Reshaping a two-helix minibinder against a RelE/ParE family toxin

Target sequence: MKVKIHPKALATIDAISDFVESKNTKGSGRRYAMRFKATILKLAIPNIDYPVCHHPTLAQFKYSCSHFNDWVIVFKVNQNKELVVYEIIHASLLG

Starting binder sequence: MEIEELLKEMQEILRYLERQMREFTRRFRELEARRKAGEDSEEVEREMRRLFKNFYITIRVTSHPLEEILEEILEELQ

Predicted structure:
Amino acid sequence: MKVKIHPKALATIDAISDFVESKNTKGSGRRYAMRFKATILKLAIPNIDYPVCHHPTLAQFKYSCSHFNDWVIVFKVNQNKELVVYEIIHASLLG
Amino acid sequence: MEIEELLKEMQEILRYLERQMREFTRRFRELEARRKAGEDSEEVEREMRRLFKNFYITIRVTSHPLEEILEEILEELQ
Repeated sequence: MKVKIHPKALATIDAISDFVESKNTKGSGRRYAMRFKATILKLAIPNIDYPVCHHPTLAQFKYSCSHFNDWVIVFKVNQNKELVVYEIIHASLLG
Repeated sequence: MEIEELLKEMQEILRYLERQMREFTRRFRELEARRKAGEDSEEVEREMRRLFKNFYITIRVTSHPLEEILEEILEELQ
């Protein structure tokens, strides 16, 4: 299954990783980004039906949600059976 | 899909955004009036933060279907 990450979501992962690097040991940001992207890749399971998110607005537009730490991964599986990540949103913005 | 149908889908999303903007403005005015009346409560500040967070999410997630519709129209015009 092909995985696509929207440019805004990629930019968010990069910004998070830069912050982690600035507050921690050398290389910590890169390792955090790698774990983040690995979590996203694991979502690409063929023939799985993800439920829509609980958040009313995300549900209205049929988004699915998964988590990495306090970050919510907002995604859909499109008609071409591709997993598309549209947003990375801190959980505190959804609660 | 025909361009006219794509435009109708876009109009529906824009009408949704218009309704959300009107509700946001109404609630903002209510909360601002409570603040000006001297209600400096933690509840008013919490509701204000929730109001802006919900609107931020609304703008972000509606932008994607709007962009996808426009991209499809542009492909049809090539």

The target is a type II toxin-antitoxin system RelE/ParE family toxin from Bacteroidota. The site combines a largely hydrophobic surface, including target L58, F61, Y63, I89, L93 and L94, with a more polar patch at H6, Y86 and E87.

The 78-residue binder engages it mainly through helix 2. Binder I57, V61, T62 and P65 cover the hydrophobic surface, while K53, R60, H64 and E68 make polar contacts. From helix 1, binder Y16 rests on target F61.

All structures and outcomes here are computed rather than measured, so each verdict on binding is a prediction. Every step makes its changes to the working design, the best binder so far.

1. Q: Assuming the T58V+T62I+E68D variant were built, would it beat the starting design at binding the target?

A: Probably not; they are predicted to be even. On helix 2, binder V58 meets target T57 more fully, and binder I62 keeps threonine's contact with target F61. The shorter D68 loses target Y86, and binder V61 gains packing but loses its backbone hydrogen bond to target Y63. Gains and losses may cancel, and the starting design stays.

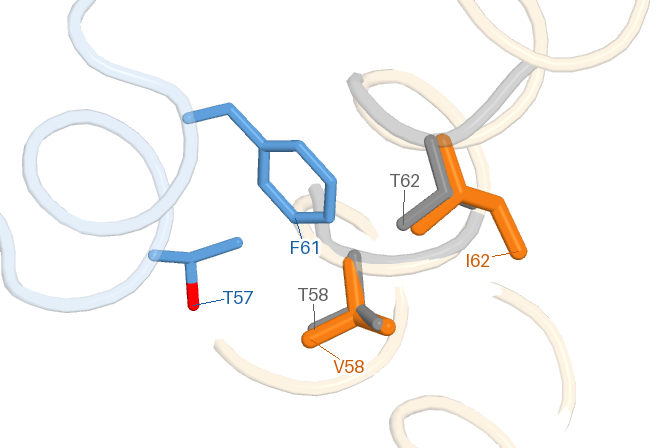
Binder changes T62I and T58V are shown with old side chains in gray, new ones in orange, and target T57 and F61 in blue. Each close-up shows one of several predicted models, with close polar atoms joined by dashes; the text counts only contacts that most of the models share.

2. Q: Does R22E raise predicted binding?

A: It doesn't; modelled binding is flat. The change reverses a charge on helix 1, but neither side chain has a lasting contact with the target, which probably explains the indifference. Binder R22 remains.

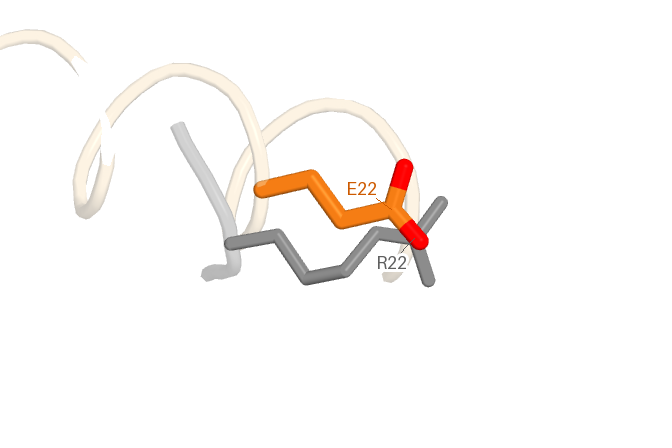
Binder change R22E, with no target residue near enough to draw.

3. Q: In terms of predicted binding, is Q20E+K53R+T62I an improvement or a regression over the working design?

A: Neither; it performs on par. Binder R53 still lies against target L93 but lacks lysine's hydrogen bond to the backbone of target S92. Binder I62 touches target F61 as threonine does, and binder position 20 is off the interface. None of the changes is kept.

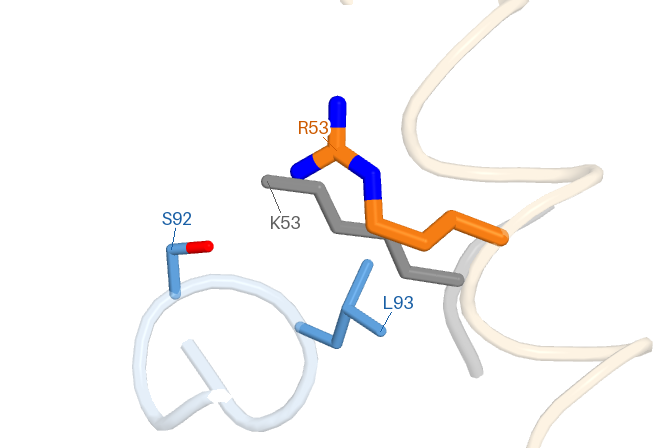
Binder change K53R beside target S92 and L93.

4. Q: If E68D were built alone, would it bind better than the working design?

A: Probably not; it is predicted to fall short and is dropped. Binder E68 packs against target Y86 and hydrogen-bonds to it. Aspartate keeps the charge but is one carbon shorter, so it may struggle to reach. The variant has no reliable placement in which to check that idea.

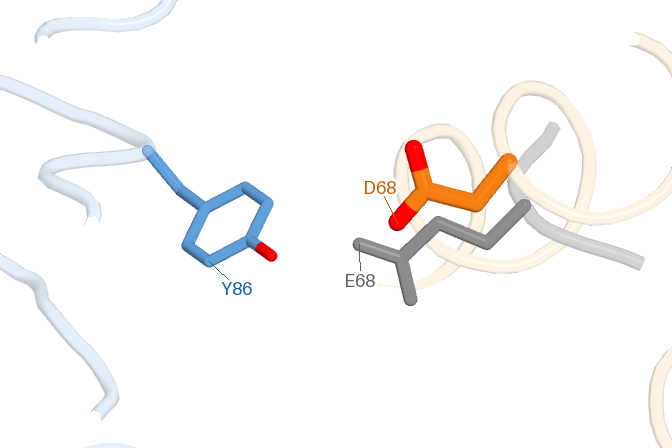
Binder change E68D beside target Y86.

5. Q: Say whether Y16F+I57V+V61F raises predicted binding.

A: It doesn't; the prediction is level. The new ring at binder position 61 keeps valine's contacts with target L58 and Y63 and extends to V74, E87 and I89. Binder V57 trades target I89 for H55, and binder F16 adds target Q60. There appears to be room for a larger hydrophobic group, but the set brings no net gain and is left behind.

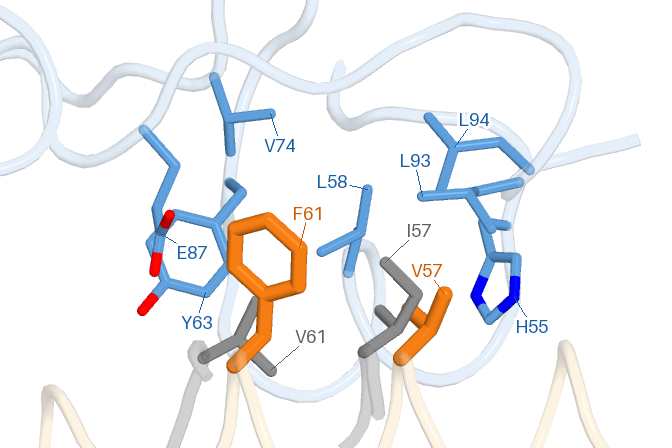
Binder changes V61F and I57V among target H55, L58, Y63, V74, E87 and L94.

6. Q: For modelled binding, is K53N an improvement or a regression?

A: An improvement, and it enters the working design. Binder N53 stays against target L93 while giving up the hydrogen bond to the target S92 backbone. The contacts don't explain the gain, though a short, neutral side chain may be easier to settle beside leucine than a flexible, charged one.

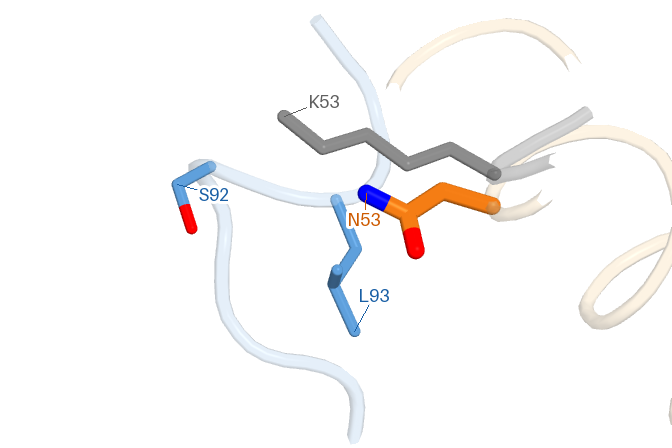
Binder change K53N beside target S92 and L93.

7. Q: Assuming E68D were built with binder N53 in place, would it beat the working design at binding?

A: Probably not; it is again expected to fall short. As before, the variant cannot be placed with confidence. Binder E68 stays, its length apparently still useful for bonding to target Y86.

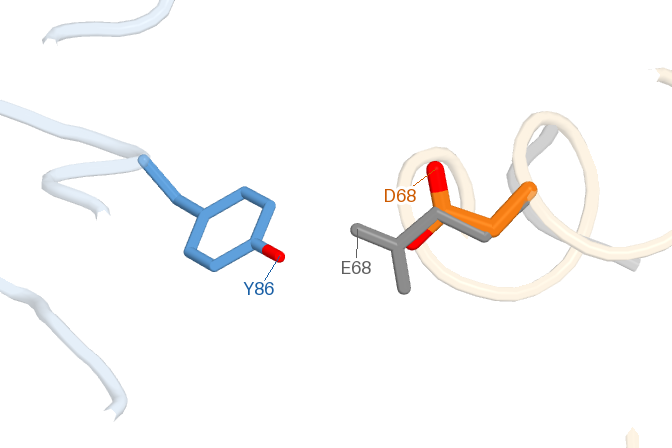
Binder change E68D next to target Y86.

8. Q: Does I13T+V61I+E68D raise predicted binding?

A: It doesn't; it lowers it, and the set is discarded. In the working design, binder I13 on helix 1 touches target F61, binder V61 sits on target L58 and Y63, and binder E68 holds target Y86. The variant's contacts are uncertain. E68D is a reasonable suspect, since it hurts the same working design by itself.

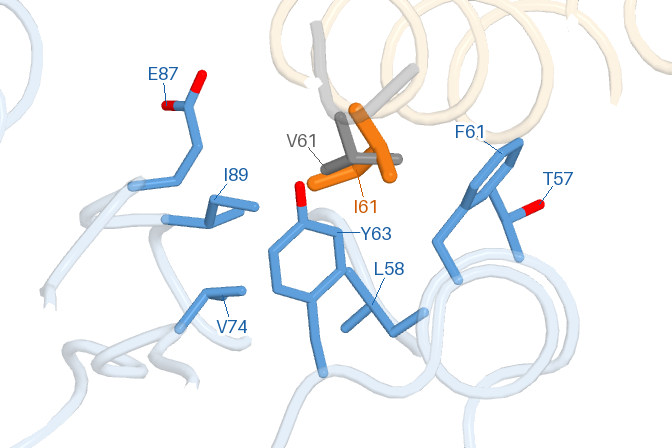
Binder change V61I among target T57, L58, F61, Y63 and V74.

9. Q: In predicted binding, is V61E+E68D an improvement or a regression?

A: A large regression, so neither change is kept. No dependable bound arrangement emerges. Besides shortening the partner of target Y86, the pair puts a charge where binder V61 nestles against target L58 and Y63. Stripping water from a carboxylate there is probably costly.

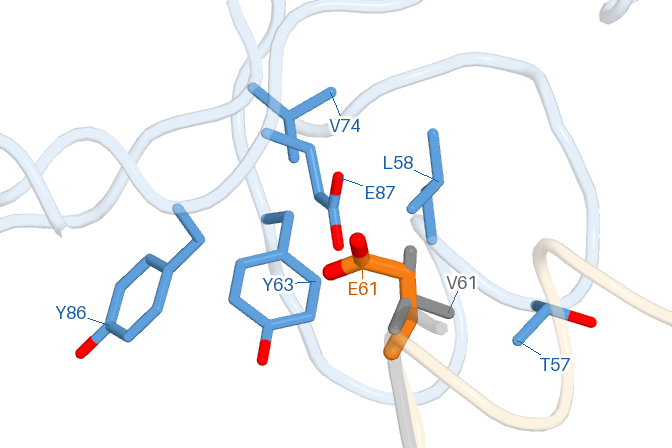
Binder change V61E among target L58, Y63, V74 and E87.

10. Q: Assuming I13T+V61I+P65V were built, would it beat the working design at binding?

A: Most likely, yes, by prediction, and all three changes carry forward. Binder I61 adds target T57 to its packing, though the backbone bond to target Y63 goes. Binder V65 reaches target Y63 as well as F61, and binder T13 keeps target F61. Nearby, binder N54 gains a hydrogen bond to target H55. Replacing a proline may relax helix 2, but P65V is not tested alone.

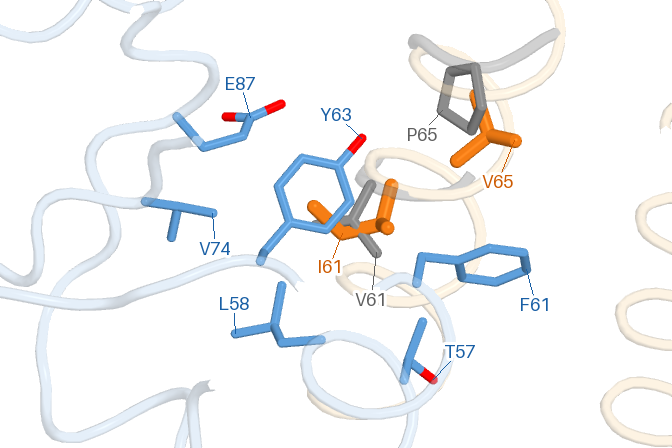
Binder changes V61I and P65V against target T57, L58, F61 and Y63.

11. Q: Say whether R60N+E68D raises predicted binding.

A: It does, and both changes join the working design. Binder position 60 exchanges a salt bridge with target E87 for a hydrogen bond to target K8, a lysine that may prefer a neutral neighbour. Binder D68 now packs and hydrogen-bonds with target Y86 just as glutamate does. Whether aspartate can reach therefore seems to depend on the surrounding binder residues.

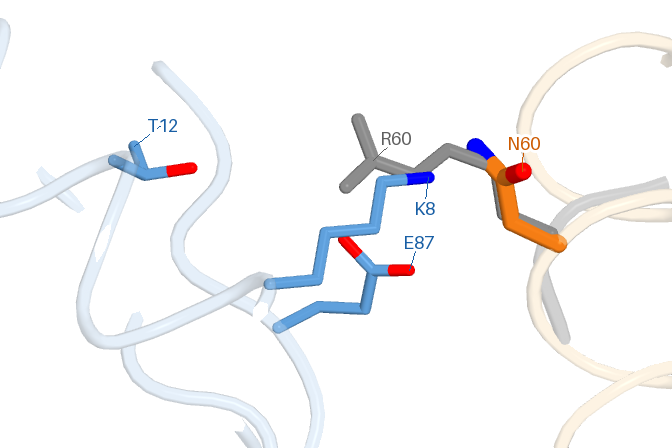
Binder change R60N near target K8, T12 and E87.

12. Q: In terms of computed binding, is N54H an improvement or a regression?

A: Neither; it is on par. On helix 2, binder H54 leans on target P56 in place of asparagine's hydrogen bond to target H55. The exchange looks roughly equal, and binder N54 remains.

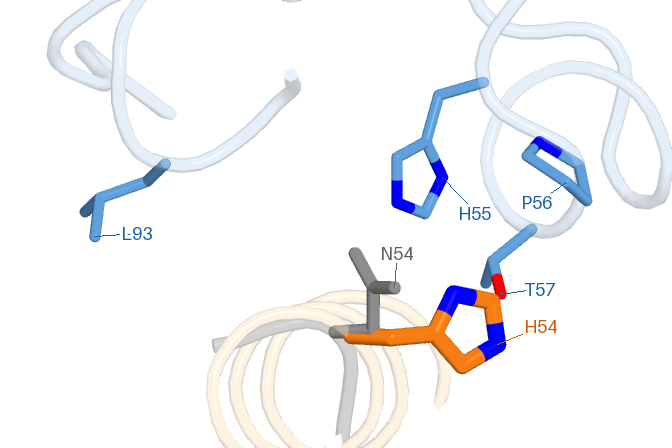
Binder change N54H near target H55, P56, T57 and L93.

13. Q: If E9K+Q20E+E76K were built, would it bind better than the working design?

A: Most likely, yes; the prediction improves and the set is adopted. Binder positions 9 and 20 on helix 1 and 76 on helix 2 have no persistent target contact before or after, so contacts don't explain this. A more positive net charge or altered helix stability might contribute.

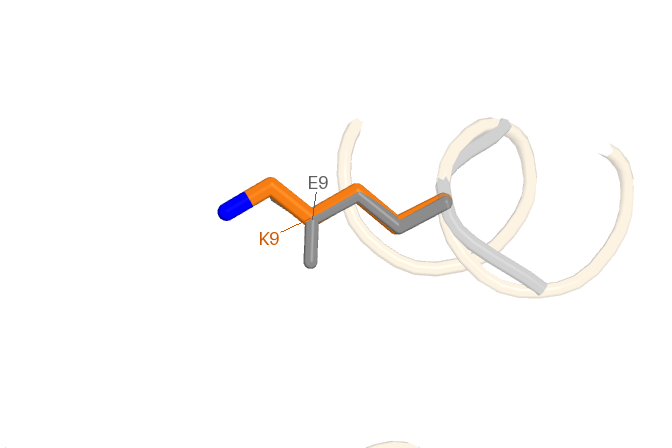
Binder change E9K, with no target residue near enough to draw.

14. Q: Does Y16R+N60Y+H64M raise predicted binding?

A: It doesn't; it lowers it sharply and is rejected. In the working design, binder Y16 hydrogen-bonds to target T57 and lies on Q60 and F61, binder N60 bonds to target K8, and binder H64 bonds to target E87 while touching H6 and Y86. Methionine cannot replace that histidine bond, and the other changes alter charge or bulk. With the variant's placement unresolved, no single cause stands out.

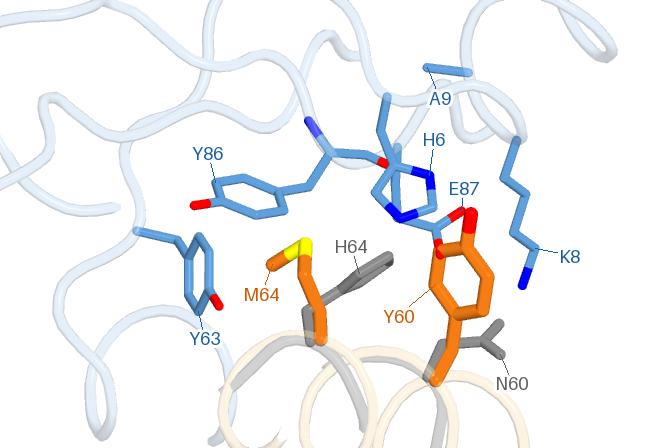
Binder changes H64M and N60Y, laid onto the earlier design's pose, near target H6, K8, Y86 and E87.

15. Q: For predicted binding, is N54H+N60R an improvement or a regression?

A: Neither; the working design is matched and stays. Binder R60 recovers its salt bridge with target E87 but brings positive charge close to target K8, so attraction and repulsion may offset. Binder H54 only grazes target H55, P56 and T57. Since N54H alone is also level, arginine and asparagine seem comparable at binder position 60.

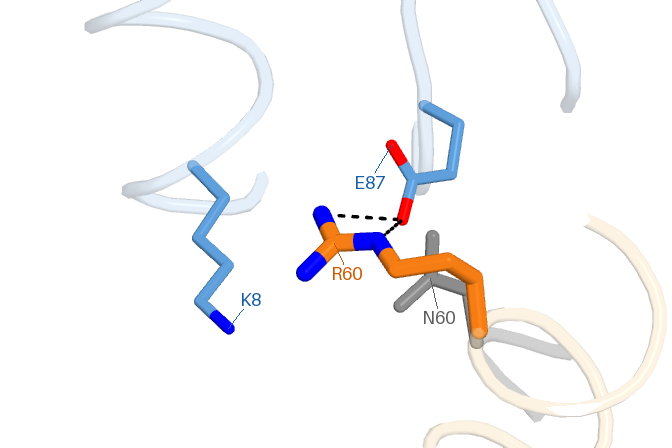
Binder change N60R near target K8 and E87.

16. Q: Assuming I61V+V65M+D68G were built, would it beat the working design at binding?

A: Probably not; it is predicted to fall far short and is set aside. Binder I61 and V65 both cover target F61 and Y63, while binder D68 holds target Y86. The new contacts cannot be trusted, but the changes may spoil that hydrophobic fit. Glycine also offers Y86 no side chain and tends to loosen helices.

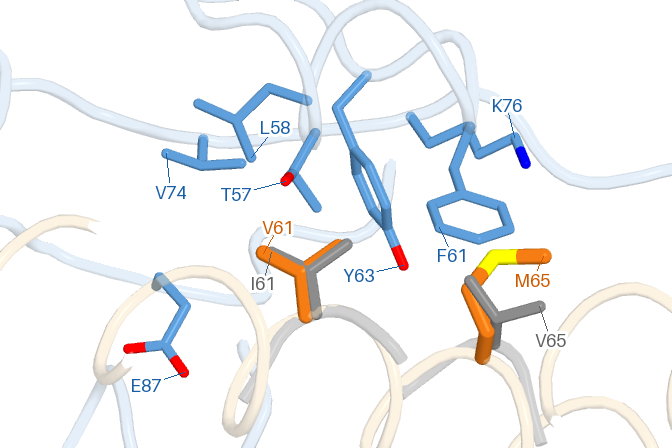
Binder changes I61V and V65M among target T57, L58, F61 and Y63.

17. Q: Say whether Y16F+I57L+H64Q raises predicted binding.

A: It doesn't; it lowers it greatly, and nothing is kept. Binder F16 lacks the hydroxyl for bonding to target T57, while binder L57 retains target H55 and L94. Binder Q64 hydrogen-bonds to target H6 instead of E87. Binder N60 and D68 also lose their bonds to target K8 and Y86, suggesting that these polar contacts depend on one another.

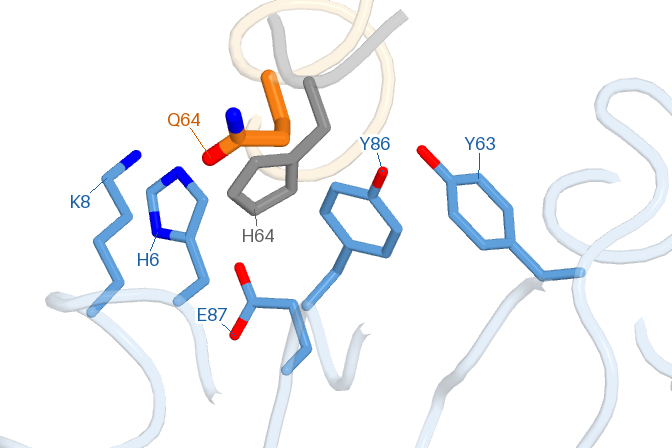
Binder change H64Q among target H6, K8, Y86 and E87.

18. Q: In modelled binding, is N53K+V65P+D68E an improvement or a regression?

A: A large regression, and the working design stands. All three changes restore starting residues. Binder K53 and E68 keep target L93 and Y86 respectively, but binder P65 loses target Y63, and binder N54 loses its bond to target H55. This fits the idea that proline impairs the seating of helix 2, although the other changes may contribute.

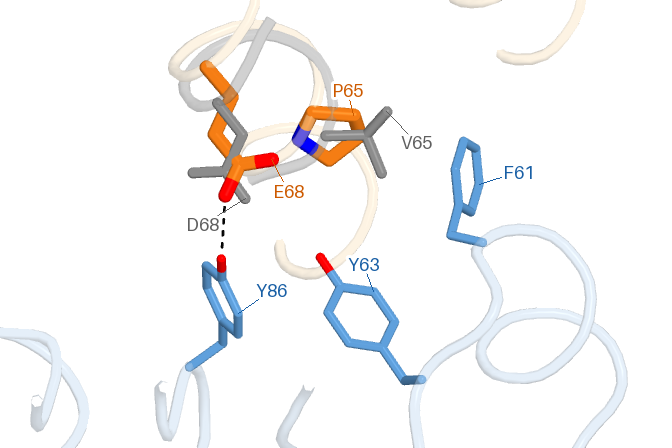
Binder changes V65P and D68E beside target F61, Y63 and Y86.

19. Q: If Y16L+I57W+H64N were built, would it bind better than the working design?

A: Probably not; it is predicted to be far weaker and is not adopted. Binder L16 keeps only target F61. Bulky W57 leaves target H55 and L94 for E87, I89 and L93, and binder N64 bonds to target H6 and Y86 rather than E87. The whole binder shifts, with its T13 and N53 losing target F61 and L93, so the new contacts probably reflect a poorer fit.

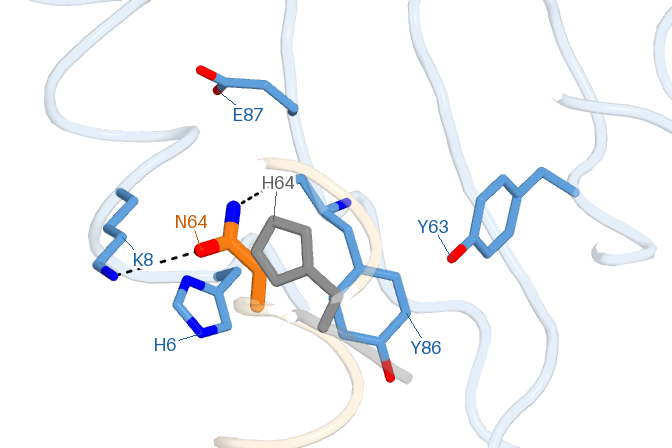
Binder change H64N among target H6, K8, Y86 and E87.

The best design overall comes from step 13. It carries E9K+I13T+Q20E+K53N+R60N+V61I+P65V+E68D+E76K, has a confidently modelled interface, and is predicted to bind far better than the start.

Final binder sequence: MEIEELLKKMQETLRYLEREMREFTRRFRELEARRKAGEDSEEVEREMRRLFNNFYITINITSHVLEDILEEILEKLQ

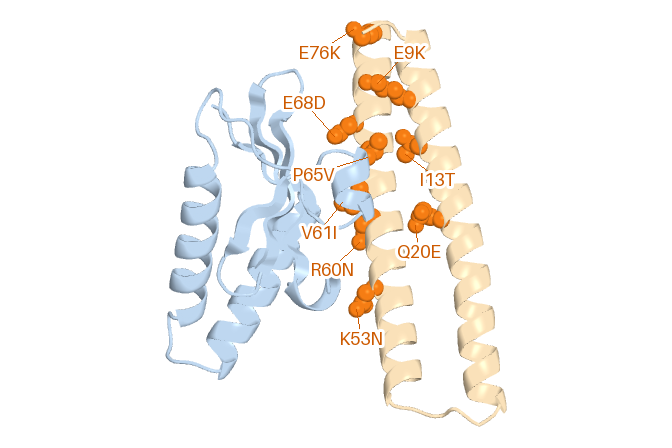
The final complex shows the target in pale blue, the binder in pale orange, and side chains that differ from the start as orange spheres.

What, then, does this target want? The predictions favor a helix with a hydrophobic centre: binder I57 against target H55 and L94, binder I61 against target T57, L58, F61 and Y63, and binder V65 against target F61 and Y63. Binder T13, Y16 and T62 further surround target F61, with the tyrosine also hydrogen-bonding to target T57.

Around that centre, they favor polar side chains. Binder H64 packs against target H6 and Y86 and bonds to E87, and a carboxylate at binder position 68 bonds to target Y86. Binder N54, T58, N60 and E72 hydrogen-bond to target H55, T57, K8 and Q79 respectively, though histidine at 54 and arginine at 60 are tolerated. Beside target L93, binder position 53 does better with asparagine than lysine.

The predictions argue against sets of binder changes that put a charge at 61, proline at 65, glycine at 68 or tryptophan at 57, or that replace Y16 and H64 together, though none of these is tested in isolation. They also caution against judging a change without its neighbours: E68D lowers predicted binding alone in early designs, yet aspartate holds target Y86 in the best one.